# Side-chain replacements in a minibinder against SinR

The site on SinR, an HTH-type transcriptional regulator from Eubacteriales, posed a problem of mixed chemistry. Its helices presented aliphatic side chains, while the adjoining loops offered backbone polar groups and an acidic side chain. An 88-residue helical minibinder had to cover the nonpolar surface while accommodating neighbors that would otherwise be satisfied by water.

Target sequence: MMDYLNKNISINLKAIRREKGMSMDEVAEQTGVSKSMLGQIERGEANPTIGTLGKIVSGLRVDLADLTRTPGVGVYQVNRDRLLPSKEVPGQYAVYTYFPYEKNRLFEIYEIEIEPGACYVSGAHGQGTNEYIVVHAGELTLEVDNSFYQVKQEDALSFETAVKHIYWNKGREPLKFIIVFVFKQ

Starting binder sequence: SMQDALGALIYIIKKVIRSADPDNPALVNRVVSELEDFGKNPTVERFDKTQARVEAWVRAELPPESAELVEIILSVFRSELQAAEDAQ

All structures and binding effects described here were predicted by a model, and experiments might show something different. Each mutant was compared with the parent sequence, meaning the best design up to that point.

## 1. L9F+E80D

The pair L9F+E80D gave a predicted loss of binding. In the parent sequence, Leu9 on binder helix 1 only grazed target Ile50, while Glu80 on helix 4 lay against target Thr49 and hydrogen-bonded to the Ile50 backbone. The mutant could not be placed reliably on the target, so the effects of the bulkier ring and the shorter acid could not be separated. The starting design was retained.

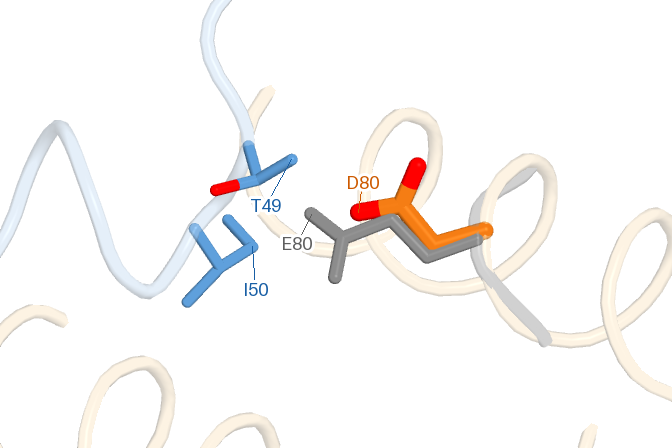
E80D near target Thr49 and Ile50, with the mutant laid onto the earlier design's pose, the old side chain in gray, the new one in orange and target residues in blue. These views use one predicted model apiece and draw its polar contacts as dashes; the discussion ignores those that don't recur across predictions.

## 2. I73A

I73A was predicted to boost binding greatly. Ile73 on binder helix 4 had pressed against target Ile50 and Leu64, which alanine scarcely reached. Contacts appeared elsewhere, however: binder Leu9 met target Ile50, binder Val76 met target Thr49, and binder Lys15 formed a salt bridge with target Asp63. The isoleucine had probably acted as a wedge, holding the surrounding surfaces apart. This mutant became the parent sequence.

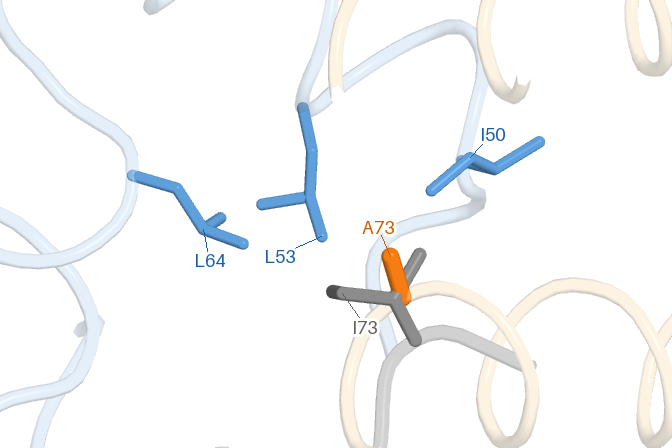
I73A beside target Ile50, Leu53 and Leu64.

## 3. S19K+E80D

Combining S19K+E80D produced a predicted gain. Binder Ser19 had made no lasting contact, whereas lysine reached from helix 1 to form a salt bridge with target Asp63. Binder Asp80 gave up glutamate's packing against target Ile50 but kept the backbone hydrogen bond and the Thr49 contact. Target Ile50 also gained binder Phe77 as a partner and lost Ala8. The new charge pair was a plausible cause, although neither replacement was tested alone. Both were carried forward.

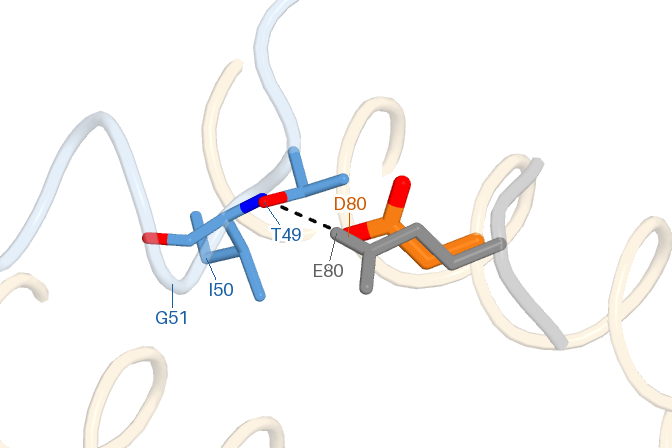
E80D alongside target Thr49, Ile50 and Gly51.

## 4. A60D

A60D left predicted binding essentially unchanged. The position lay on binder helix 3, and neither alanine nor aspartate engaged the target in any sustained way. An added charge away from the interface apparently mattered little, and the parent sequence kept Ala60.

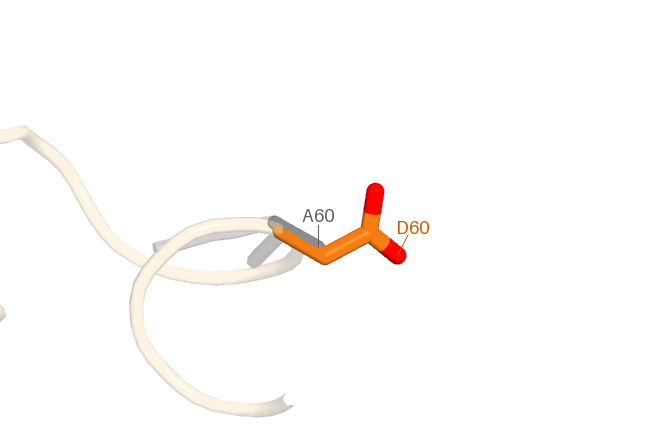
A60D, with no target residue near enough to be drawn.

## 5. L9W+Y11H

With L9W+Y11H came a large predicted loss. On binder helix 1, Leu9 had rested on target Ile50 and Tyr11 on target Ser58. No dependable bound arrangement emerged for the mutant. Tryptophan may have been too large for the space beside Ile50, as phenylalanine may have been in mutant 1, but the smaller, more polar ring at position 11 could also have contributed. Neither replacement was kept.

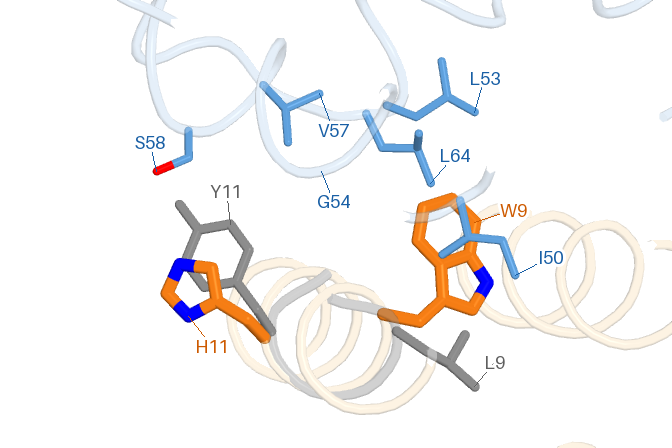
L9W+Y11H with target Ile50, Leu53, Gly54, Val57, Ser58 and Leu64.

## 6. D80Y

The replacement D80Y was predicted to diminish binding sharply. The binder's new tyrosine still touched target Thr49, and binder Ala8 regained target Ile50, but the hydrogen bond to the Ile50 backbone disappeared. A carboxylate is well suited to the exposed amide groups at the start of a helix, and packing by an aromatic ring seemed a poor substitute. Asp80 stayed.

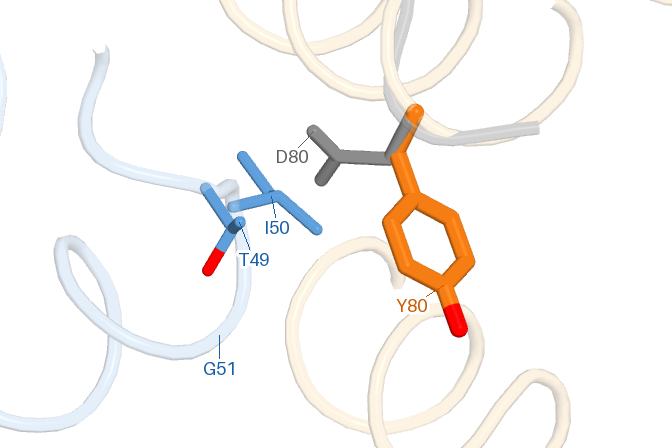
D80Y next to target Thr49, Ile50 and Gly51.

## 7. A73L

A73L led to a large predicted loss. Leucine reached target Leu64, as did binder Val16. In exchange, binder Lys15 lost its salt bridge to target Asp63, and binder Ile72 and Phe77 parted from target Thr68 and Ile50, respectively. This mirrored mutant 2, suggesting that bulk at position 73 bought a local contact at the expense of the wider fit. Alanine was retained.

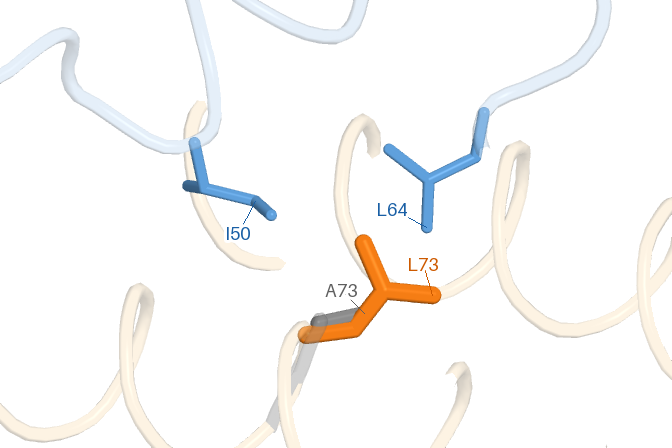
A73L facing target Ile50 and Leu64.

## 8. V76R

For V76R, the predicted loss was severe. Val76 on binder helix 4 had nestled among target Thr49, Ile50 and Leu53. Arginine kept the Ile50 contact and hydrogen-bonded to target Asn6, Asn47 and the backbone of Pro48, but no longer packed against Thr49 or Leu53. The new bonds probably could not repay the lost packing and the cost of stripping water from a charged group. The parent sequence kept valine.

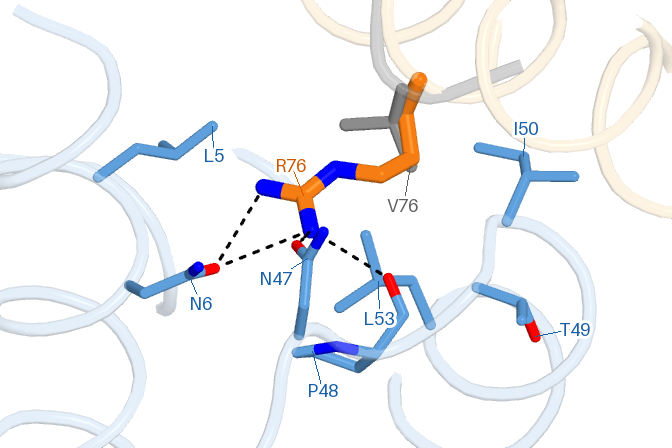
V76R among target Leu5, Asn6, Asn47, Pro48, Thr49, Ile50 and Leu53.

## 9. L9V

L9V made no appreciable difference to predicted binding. Valine met target Ile50 as leucine had, and the adjacent binder Ala8 joined that contact. A smaller aliphatic side chain thus appeared sufficient here, but it offered no advantage and was not adopted.

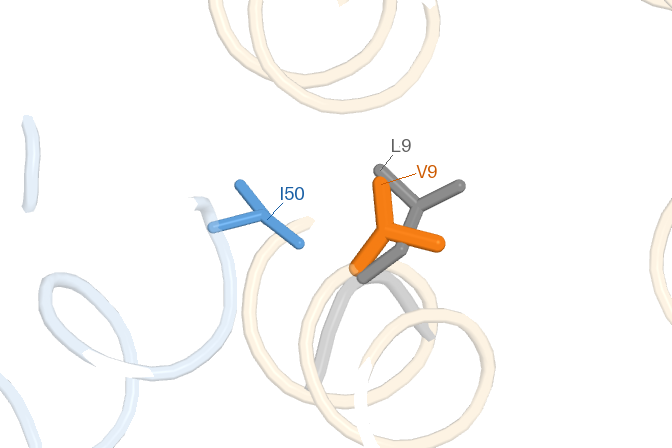
L9V beside target Ile50.

## 10. Y11F

After Y11F, predicted binding held about level. The binder's phenylalanine preserved the contact with target Ser58 and also touched Val57, while binder Ala8 met target Ile50. Because only a hydroxyl had been removed, whatever tyrosine contributed probably came from its ring. Tyr11 remained in the parent sequence.

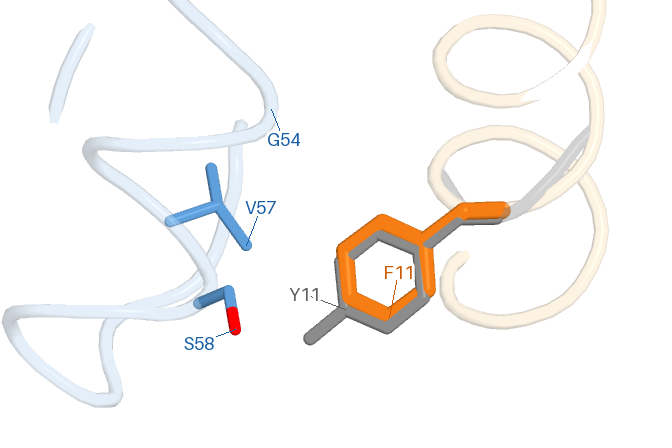
Y11F near target Gly54, Val57 and Ser58.

## 11. F77W

F77W was predicted to diminish binding. Both rings, projecting from binder helix 4, lay against target Ile50, and the contacts did not explain the difference. The larger indole may simply have fitted less comfortably. Phenylalanine was kept.

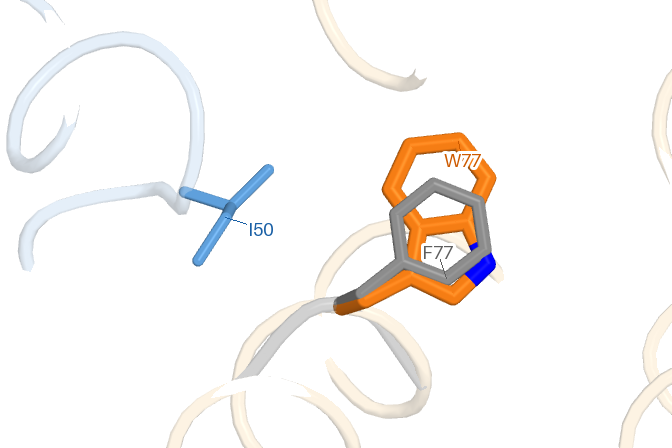
F77W alongside target Ile50.

## 12. L9I+D80E

The mutant L9I+D80E showed a predicted loss. Binder Ile9 still met target Ile50, and binder Glu80 retained both the target Thr49 contact and the hydrogen bond to the Ile50 backbone. Nearby, target Ile50 lost binder Phe77 and picked up Ala8. Either the altered branching or the longer acid could have shifted the packing, and the pair did not reveal which. Both were set aside.

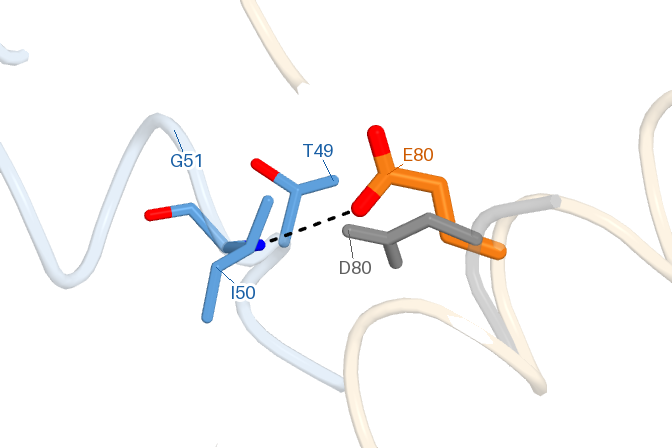
D80E with target Thr49, Ile50 and Gly51.

## 13. K15D+L69I

K15D+L69I brought a steep predicted loss. Binder Lys15 had lain along target Val57, hydrogen-bonded to the Val62 backbone and paired with Asp63. Aspartate forfeited all of this and put a negative charge close to that target acid. On binder helix 4, Ile69 preserved leucine's contacts with target Leu64 and Ala65. Elsewhere, binder Ile12 lost target Leu53, and binder Val76 reached target Met1. The charge reversal looked the likelier cause, though it was not isolated. The parent sequence stood.

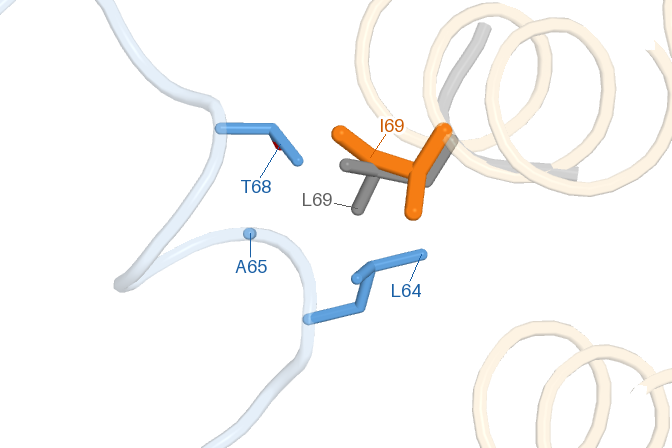
L69I near target Leu64, Ala65 and Thr68.

## 14. Y11T+I12H

Together, Y11T+I12H were predicted to diminish binding greatly. Binder Ile12 had occupied a nonpolar patch formed by target Ile50, Leu53, Gly54 and Leu64, with binder Tyr11 alongside on target Ser58. The mutant's placement was too uncertain to assign contacts. A polar imidazole was plausibly a poor match for that patch, and threonine lacked the reach of an aromatic ring, but their shares of the loss were unknown. Neither was carried forward.

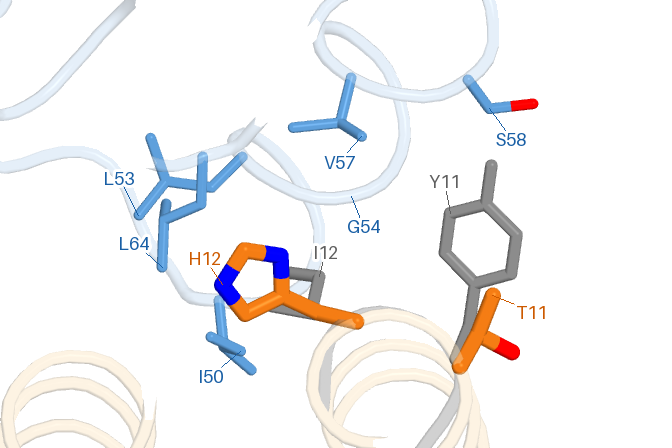
Y11T+I12H superimposed on the earlier design's pose, with target Ile50, Leu53, Gly54, Val57, Ser58 and Leu64.

## 15. Y11T+A73Q

Y11T+A73Q resulted in a large predicted loss, and no convincing complex was obtained. Threonine removed the binder ring that had covered target Ser58, while glutamine added length and polarity where binder Ala73 had just brushed target Ile50 and Leu64. Crowding would agree with the earlier results at position 73. However, Y11T was shared with mutant 14 and might have been harmful in its own right. The pair was dropped.

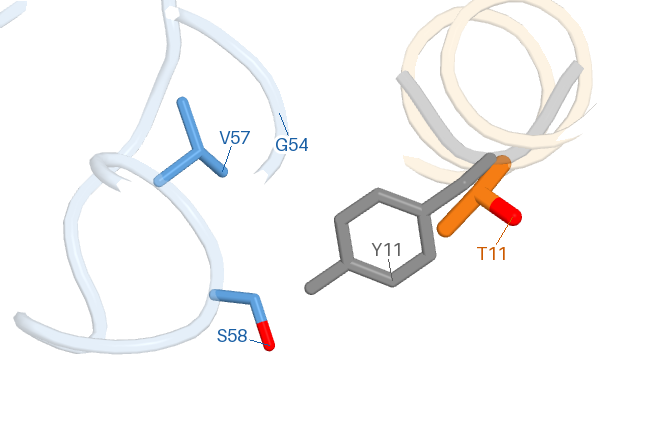
Y11T overlaid on the earlier design's pose, near target Gly54, Val57 and Ser58.

## 16. A73W

The single replacement A73W caused a heavy predicted loss. The binder no longer had a well-defined position on the target, so new contacts could not be read. Since isoleucine and leucine had already seemed too large opposite target Ile50 and Leu64, an indole most likely prevented the surfaces from closing. Ala73 again stayed.

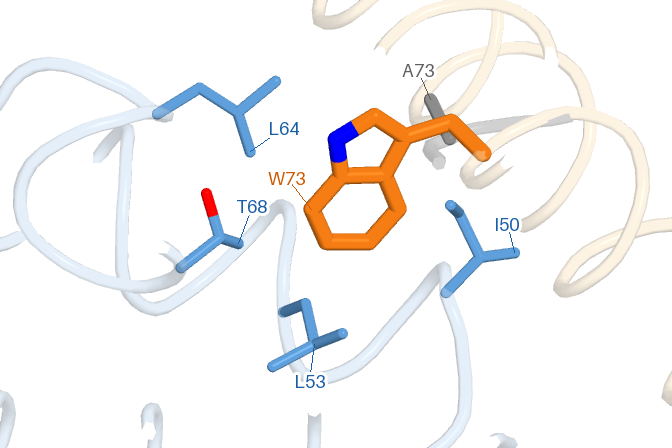
A73W with target Ile50, Leu53, Leu64 and Thr68.

## 17. I12L+E55M

I12L+E55M yielded a predicted gain. Binder Leu12 kept isoleucine's contacts with target Ile50, Leu53 and Gly54, but exchanged Leu64 for Val57. Binder Ala8 returned to target Ile50, and binder Leu69 withdrew from target Leu64. Position 55 on binder helix 3 had no persistent target contact as either glutamate or methionine. Leucine's shape may have suited the patch better, although an indirect effect of Met55 on the binder's fold could not be excluded. Both replacements were kept.

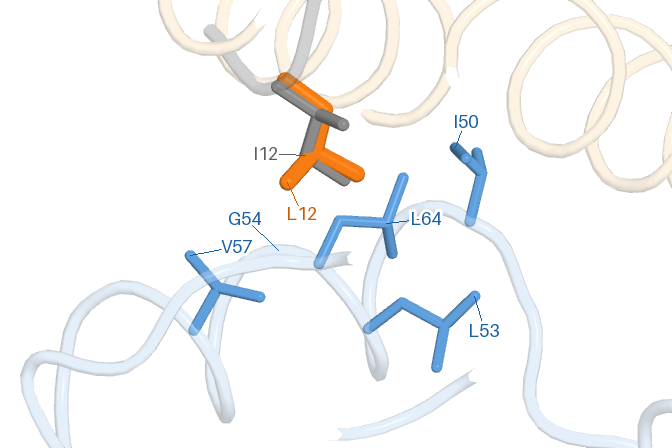
I12L among target Ile50, Leu53, Gly54, Val57 and Leu64.

## The resulting design

Mutant 17 was the best design overall. It carried I12L+S19K+E55M+I73A+E80D, showed a large predicted gain over the start and had a confidently modelled interface.

Final binder sequence: SMQDALGALIYLIKKVIRKADPDNPALVNRVVSELEDFGKNPTVERFDKTQARVMAWVRAELPPESAELVEIALSVFRSDLQAAEDAQ

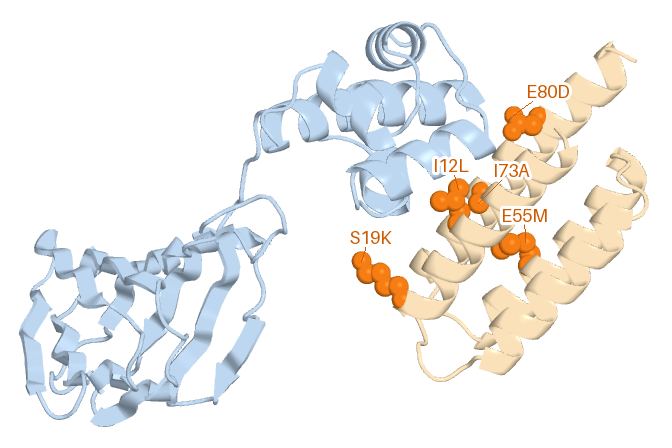
The whole final complex, with the target in pale blue, the binder in pale orange and side chains that differ from the start as orange spheres.

## What the predictions favored

The predictions favored a close nonpolar fit around target Ile50, supplied by Ala8, Leu9 and Leu12 on binder helix 1 and Val76 and Phe77 on helix 4. Binder Leu69 and Ile72 extended this surface to target Ala65, Leu5 and Thr68. The clearest preference was for a small side chain at binder position 73, where alanine far outperformed isoleucine, leucine and tryptophan. Position 9 accepted leucine or valine, and position 11 tyrosine or phenylalanine. Position 12 suited an aliphatic residue, with leucine favored in the company of Met55.

Around that core, the preferred designs matched the target's polar groups. Binder Lys15 and Lys19 paired with target Asp63, and a carboxylate at binder position 80, aspartate in the best design, accepted a hydrogen bond from the target Ile50 backbone.

The binder features to avoid, according to the predictions, were bulk at position 73, arginine at 76, tryptophan at 77 and tyrosine in place of the acid at 80. Paired replacements argued more tentatively against aromatic rings at 9, threonine or histidine at 11, histidine at 12 and a negative charge at 15.